Let's begin with the starting design, a helical minibinder of 80 residues, and its target, the flavodoxin-like domain of rat methionine synthase reductase.

The target: FLLLYATQRGQAKAIAEEISEQALSHGFSADLHCVSESEKYDLKTETGPLVMVVSTTGTGDPPDTARKFVKEIHNKTLPTDFFAHLWYGLLGLGDSEYTYFCNGGKVIDKRLQELGAQHFYDTGHADDCVGLELVVEPWIDGLW

The starting binder: GLEKMMKQIHRYIHTGFLSKENNDEAHDLKLEYGKLKRKKKRSSGEEKAAVEAKLKALRKRVKKVLKRGKKEVEAQEAAQ

Folding the sequences together gives this model.
């Protein structure tokens, strides 16, 4: 399966690496990339499930590494069935003490669904205020 | 314990009053703590002992950030 992360301070990368490590023990092979490495993946032609881990900046935006990705999926010329083939799970990281809790992941989640993508698994919203692991650990455990 | 200290680091980060250097170190410590805490849960034997040793070593860095952070936060609050 394809595994993408978007990170500002490394948290999403660390979690994605943990998902990849656990995938091997459950008999899966993760194709792990940073979302900025657009030449190494292609969502339009992806035949397997997509898993994303997305952090949120202090201003409520997706990480800087996701800027190109976010711009490309928000292109208004894209048809509403552009990603109708795509099944994904998304883990959003945020901090409930900020106004825009997990907004980095929510922006991407909303746009992917507008383009026809479907969840195979409930979206996770991890809260750094109380401890990311409280959501991250059970979310990963349920992924398999 | 270390968990209480990391919660205090999080509170200091939220004030926005930490110096750039101390803020960057505080974020690095949060990242390392999260990785070690999650790894500890899935580790056993010598691997778990190594993780616990790294957590113990992390406490020294955390105490330094907290001591500096307390001064930085108090200084900014006094200026208001």
């Amino acid at each position: 399966f394809l595994l993408l992360y978007a990170t500002q301070r490394g948290q999403a990368k660390a979690i994605a690496e943990e998902i990849s490590e656990q995938a091997l023990s459950h008999g899966f092979s993760a194709d792990l990339h940073c979302v900025s490495e657009s030449e190494k993946y292609d969502l339009k032609t992806e035949t397997g499930p997509l898993v994303m881990v997305v952090s949120t900046t202090g201003t409520g935006d997706p990480p800087d590494t996701a800027r190109k990705f976010v711009k490309e999926i928000h292109n208004k010329t894209l048809p509403t069935d552009f990603f109708a083939h795509l099944w994904y799970g998304l883990l959003g990281l945020g901090d409930s003490e900020y106004t825009y809790f997990c907004n980095g992941g929510k922006v991407i989640d909303k746009r992917l669904q507008e383009l026809g993508a479907q969840h195979f698994y409930d979206t996770g919203h991890a809260d750094d205020c109380v401890g990311l692991e409280l959501v991250v650990e059970p979310w990963i455990d349920g992924l398999w | 314990g270390l968990e209480k200290m990391m919660k205090q680091i999080h509170r200091y980060i939220h004030t926005g009053f930490l110096s750039k250097e101390n803020n960057d170190e505080a974020h690095d410590l949060k990242l390392e703590y999260g990785k070690l805490k999650r790894k500890k849960k899935r580790s056993s034997g010598e691997e778990k002992a190594a993780v616990e040793a790294k957590l113990k070593a992390l406490r020294k860095r955390v105490k330094k950030v907290l001591k500096r952070g307390k001064k930085e936060v108090e200084a900014q609050e006094a200026a208001q």

The binder's second helix lay across a largely acidic surface, offering lysines and arginines to the target's Glu18, Glu21, Asp128, Glu133 and Glu137. Its first helix reached the target loop carrying Asp95, Glu97 and Tyr98.

A script chose the swaps and made each mutant from the best design so far, which I'll call the template. All the structures and binding effects I'll describe were predicted by a model, and none was measured at the bench.

## Mutant 1: R38D and R42H

We start on the second helix, where R38D and R42H replaced two arginines. Both had formed salt bridges with the target's Glu18; Arg38 also lay against Glu133 and Glu137, and Arg42 reached Glu21. This mutant was predicted to bind far more weakly and was dropped. It could not be placed reliably, probably because removing two positive charges and adding a negative one suited this acidic patch poorly.

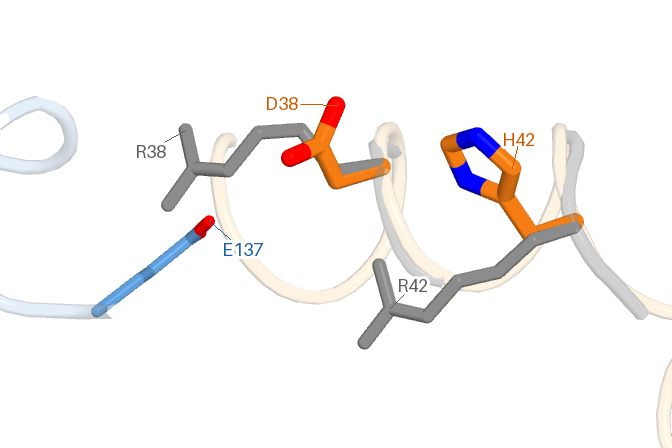
R38D and R42H near target Glu137, with the old binder laid onto the new pose, old side chains in gray, new ones in orange and the target residue in blue. Dashes in these pictures mark polar contacts in a single prediction; the discussion ignores those that don't recur across predictions.

## Mutant 2: H14Y and K37Y

H14Y replaced a histidine that touched the target's Tyr98 and hydrogen-bonded to Glu97, while K37Y replaced a lysine paired with target Glu133. The calculation disfavored the pair, so the template stayed. No dependable arrangement emerged. The lost charge or the bulkier rings may have been responsible.

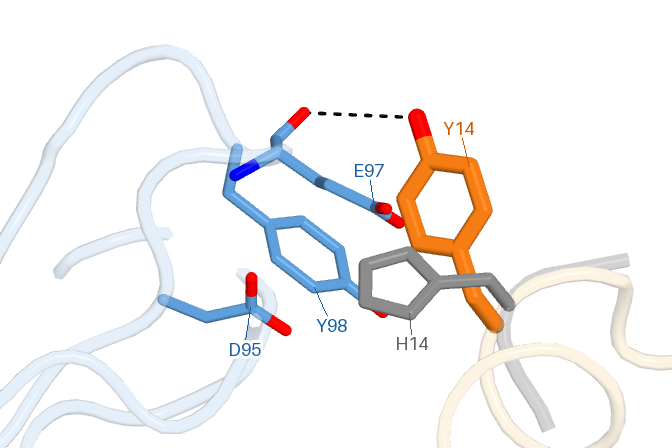
H14Y beside target Asp95, Glu97 and Tyr98.

## Mutant 3: H10R and K41H

Next came H10R and K41H. His10 had hydrogen-bonded to the target's Asp95 and touched Asp128, and Lys41 had formed a salt bridge with target Glu137. The swaps were predicted to be slightly helpful, and this became the template. Arg10 made salt bridges with Asp95 and Glu97 and rested against Asp128 and Cys129, while His41 stayed against Glu137. Arginine's reach and charge may have offset the bridges lost at binder positions 41 and 42.

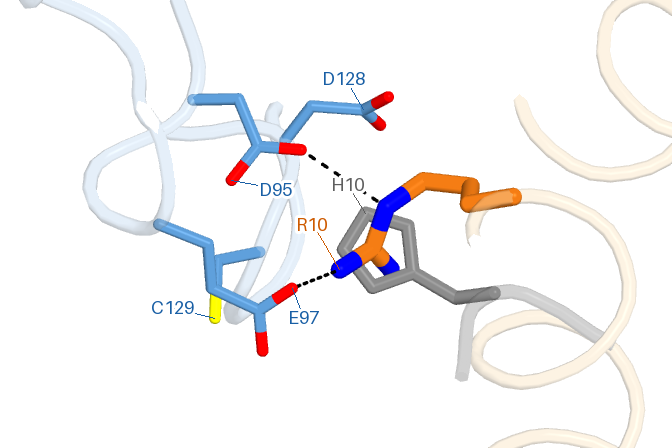
H10R among target Asp95, Glu97, Asp128 and Cys129.

## Mutant 4: N23D and K30N

N23D changed an asparagine that only grazed the target's Arg9. K30N changed a lysine with a salt bridge to target Asp128 and a backbone hydrogen bond to Gln11. Predicted binding hardly moved, and the template was kept. Asp23 paired with Arg9, Asn30 lost the bridge, and binder Arg10 shifted from Asp95 and Glu97 toward Asp128. Gains and losses plausibly canceled.

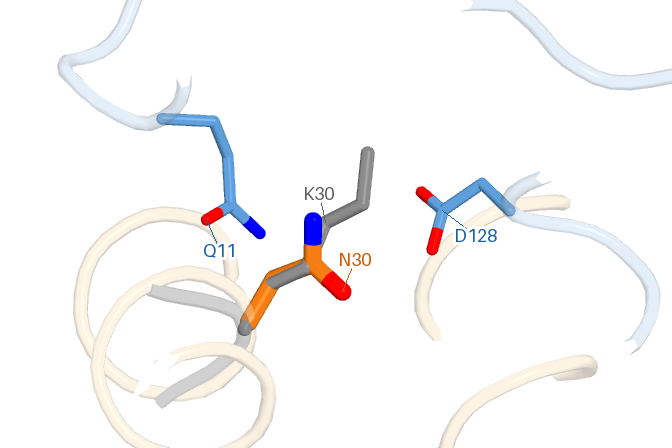
K30N beside target Gln11 and Asp128.

## Mutant 5: K37M and R59E

K37M removed the lysine paired with the target's Glu133, and R59E reversed a third-helix charge that had no lasting target contact. The result was expected to be a weaker binder and was set aside. Its position on the target was uncertain. Both mutants lacking Lys37 had now fared worse, suggesting that its charge mattered, though each carried a second swap.

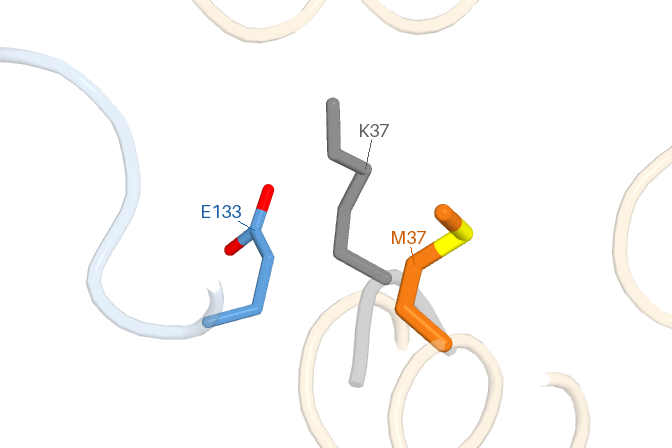
K37M beside target Glu133.

## Mutant 6: R10H and A53E

R10H took away the arginine bridging the target's Asp95 and Glu97, while A53E changed a third-helix residue outside the interface. Together they were predicted to be harmless, with no gain to carry forward. His10 hydrogen-bonded to both acids, so histidine could apparently stand in for arginine here.

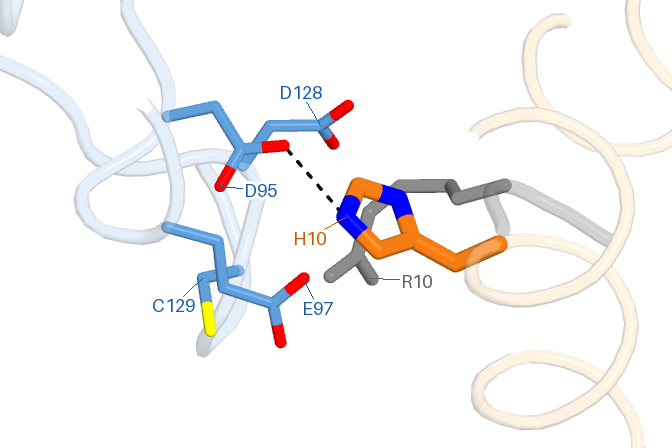
R10H near target Asp95, Glu97, Asp128 and Cys129.

## Mutant 7: R10H and Y33F

R10H removed that same bridging arginine, this time alongside Y33F, which deleted the hydroxyl of a second-helix tyrosine with no regular target partner. This combination was predicted to be harmful, and the template stood. With no trustworthy placement, the contacts can't tell us why it differed from the previous mutant.

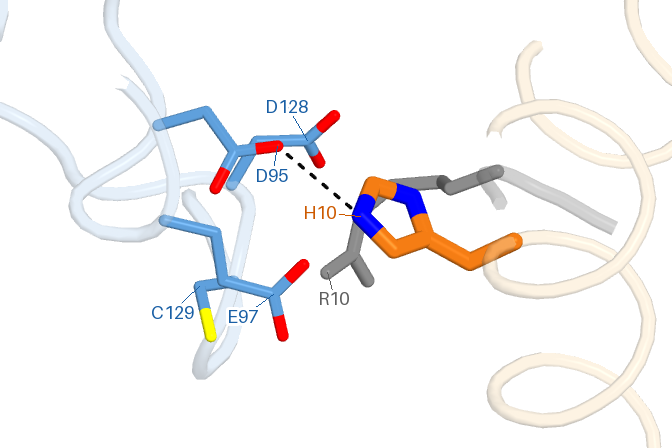
R10H with target Asp95, Glu97, Asp128 and Cys129 drawn.

## Mutant 8: R10H and R42K

Now R10H came with R42K, which replaced an arginine bridging the target's Glu18 and Glu137. The mutant was predicted to bind more weakly and was not kept. It found no convincing position on the target. Lysine preserved the charge, so arginine's broader hydrogen-bonding head may have mattered at position 42, although R10H could have contributed.

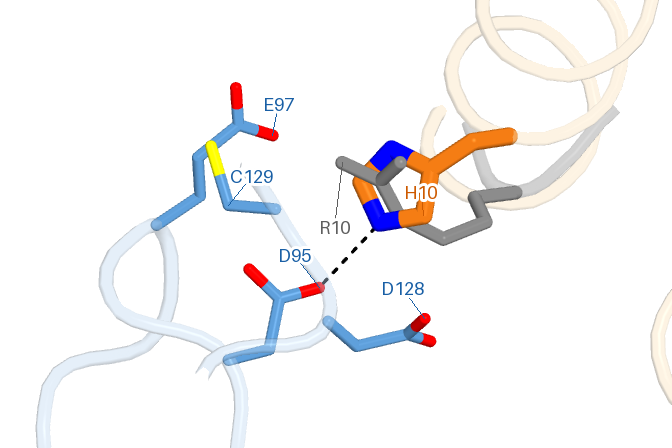
R10H facing target Asp95, Glu97, Asp128 and Cys129.

## Mutant 9: R11H and K30Y

R11H altered a first-helix arginine that had no consistent target contact, and K30Y replaced the lysine paired with the target's Asp128. The calculation was indifferent, leaving the template in place. His11 found no partner, while Tyr30 leaned on Asp128 and hydrogen-bonded to it, perhaps making up for the salt bridge.

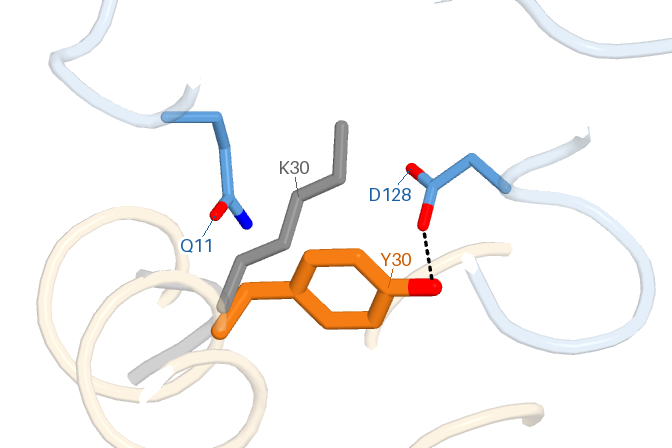
K30Y beside target Gln11 and Asp128.

## Mutant 10: K30Y and H41F

K30Y was tried again at the Asp128 contact, with H41F replacing the histidine against the target's Glu137. Binding was expected to stay about the same, and neither swap was retained. Tyr30 again hydrogen-bonded to Asp128, and Phe41 spread across target Glu133, Glu137 and Pro138. That wider contact apparently added little in this pairing.

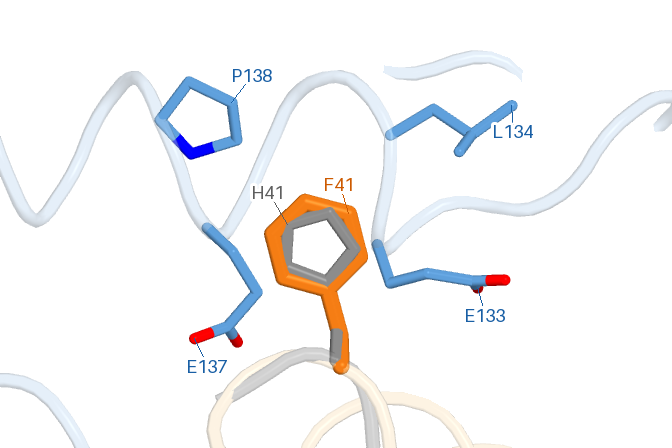
H41F near target Glu133, Leu134, Glu137 and Pro138.

## Mutant 11: G34N and A57K

G34N added a side chain in the middle of the second helix, and A57K added a charge on the third. Neither old residue had steadily touched the target. The mutant was predicted to bind more tightly and became the template. Asn34 hydrogen-bonded to the target's Gln11 and Asp128 and nestled against Leu132, whereas Lys57 stayed clear. Filling a partly polar gap seems the likelier explanation, though the swaps weren't tested separately.

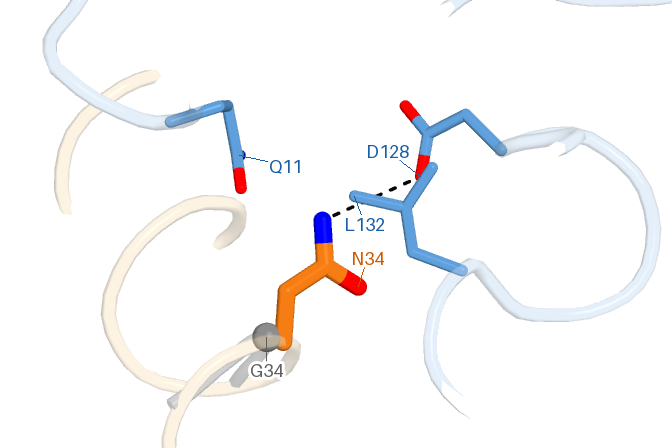
G34N among target Gln11, Asp128 and Leu132.

## Mutant 12: H41Y and L55M

H41Y replaced a histidine now touching the target's Glu133 and Glu137, while L55M changed a third-helix leucine off the interface. The calculation favored this mutant, and both swaps entered the template. Tyr41 extended to target Pro138, binder Arg38 gained a salt bridge to Glu137, and Arg42 hydrogen-bonded to that glutamate's backbone. The ring may have seated this end of the helix better, but Met55 could also have helped indirectly.

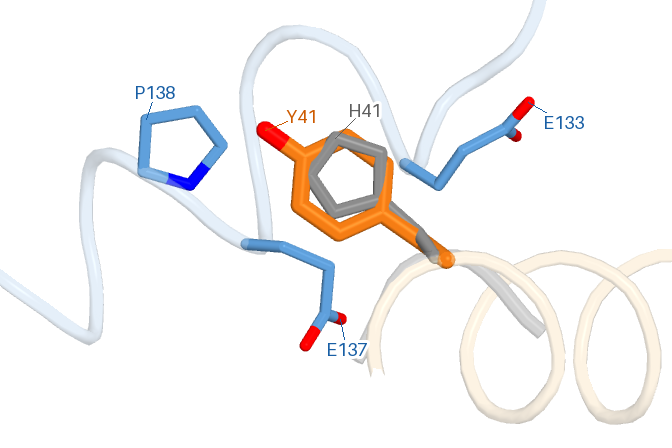
H41Y beside target Glu133, Glu137 and Pro138.

## Mutant 13: H27Y and R38H

H27Y changed a histidine resting on the target's Arg9. R38H replaced an arginine that bridged target Glu18 and Glu137 and lay against Ile15, Glu133 and Val136. This was expected to be a much weaker binder and was discarded. Tyr27 kept the Arg9 contact. His38 hydrogen-bonded to Glu137 but made neither salt bridge, and binder Asn34 lost its bond to Asp128. Histidine probably lacked the length and charge to span the two glutamates.

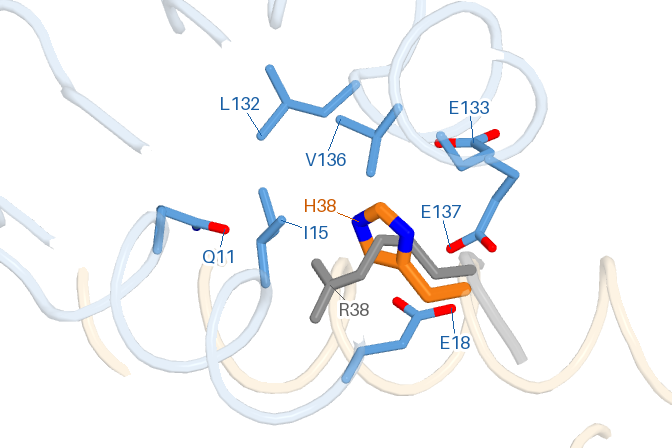
R38H among target Gln11, Ile15, Glu18, Leu132, Glu133, Val136 and Glu137.

## Mutant 14: K30M and N34G

K30M and N34G replaced two partners of the target's Asp128; Asn34 had also contacted Gln11 and Leu132. The pair was predicted to be very harmful, so the template held. Met30 merely brushed the target, Gly34 made no lasting contact, and binder Arg38 lost its bridge to Glu137. Giving up both polar links to Asp128 likely unsettled the helix.

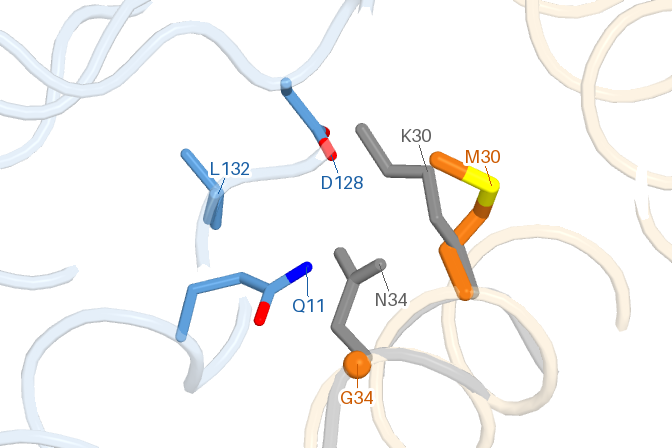
N34G and K30M near target Gln11, Asp128 and Leu132.

## Mutant 15: F17Y and Y41H

F17Y changed a loop residue with no stable target contact, and Y41H replaced the tyrosine covering the target's Glu133, Glu137 and Pro138. Predicted binding was essentially unchanged, and the template remained. Tyr17 stayed unengaged, and His41 touched only the glutamates. So the earlier gain may not have belonged to Tyr41 alone, or Tyr17 compensated in a way the contacts didn't show.

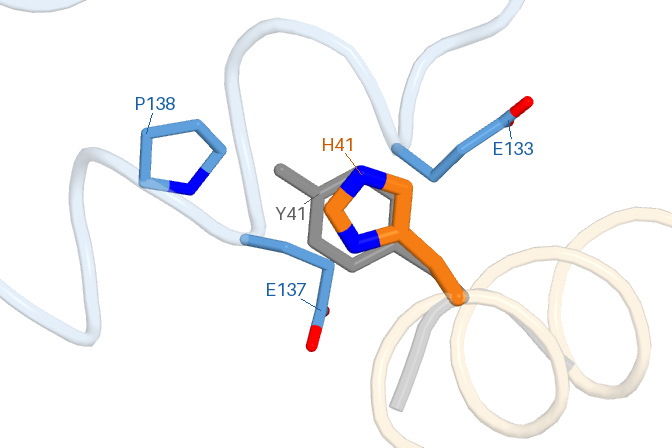
Y41H beside target Glu133, Glu137 and Pro138.

## Mutant 16: H14Y and Y41L

H14Y replaced a histidine now hydrogen-bonded to the target's Tyr98, and Y41L removed the ring lying over target Glu133, Glu137 and Pro138. The calculation strongly disfavored this mutant, and it was dropped. No reliable binding geometry emerged. Tyrosine may have fitted poorly at position 14, as both mutants carrying it fared worse, and leucine may have been a poor substitute for a flat ring.

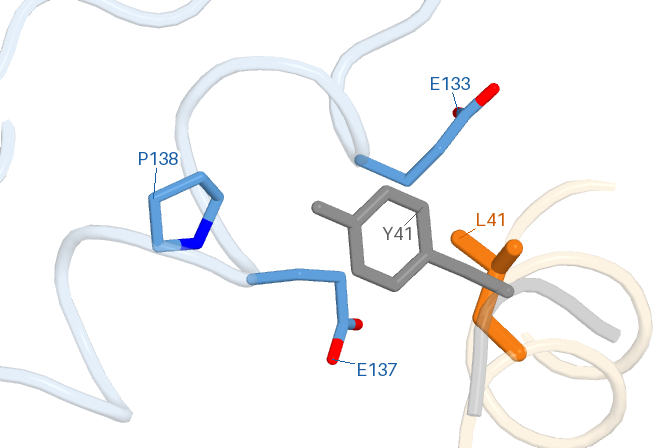
Y41L beside target Glu133, Glu137 and Pro138.

## What the predictions favored

The best design was mutant 12, carrying H10R, G34N, K41Y, L55M and A57K relative to the start. It was predicted to bind far more tightly than the starting design, with moderate confidence in its modelled interface.

Its sequence: GLEKMMKQIRRYIHTGFLSKENNDEAHDLKLEYNKLKRKKYRSSGEEKAAVEAKMKKLRKRVKKVLKRGKKEVEAQEAAQ

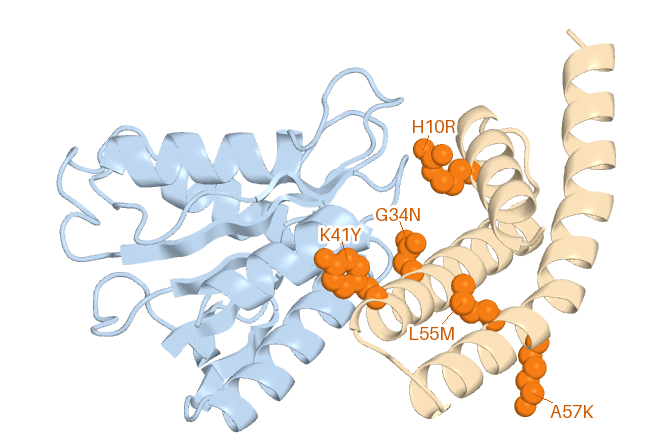
The whole final complex, with the target in pale blue, the binder in pale orange and side chains that differ from the start as orange spheres.

So what did this target want? The predictions favored long, positive side chains along the binder's second helix: Arg38 and Arg42 facing the target's Glu18 and Glu137, and Lys37 facing Glu133. They also favored designs with a compact hydrogen-bonding residue, asparagine, at position 34, reaching target Gln11 and Asp128.

Other binder positions allowed more choice. Position 30 accepted lysine or tyrosine against target Asp128, and asparagine when paired with N23D. Position 41 accepted several rings over Glu137. Arginine at position 10 suited Asp95 and Glu97, with histidine a less dependable substitute, and the best design kept His14 beside target Tyr98.

The swaps came in pairs, so these remain inferences. Still, the predictions argued against shortening the arginines at 38 and 42, neutralizing Lys37, putting tyrosine at 14, or stripping the polar side chains from 30 and 34 together.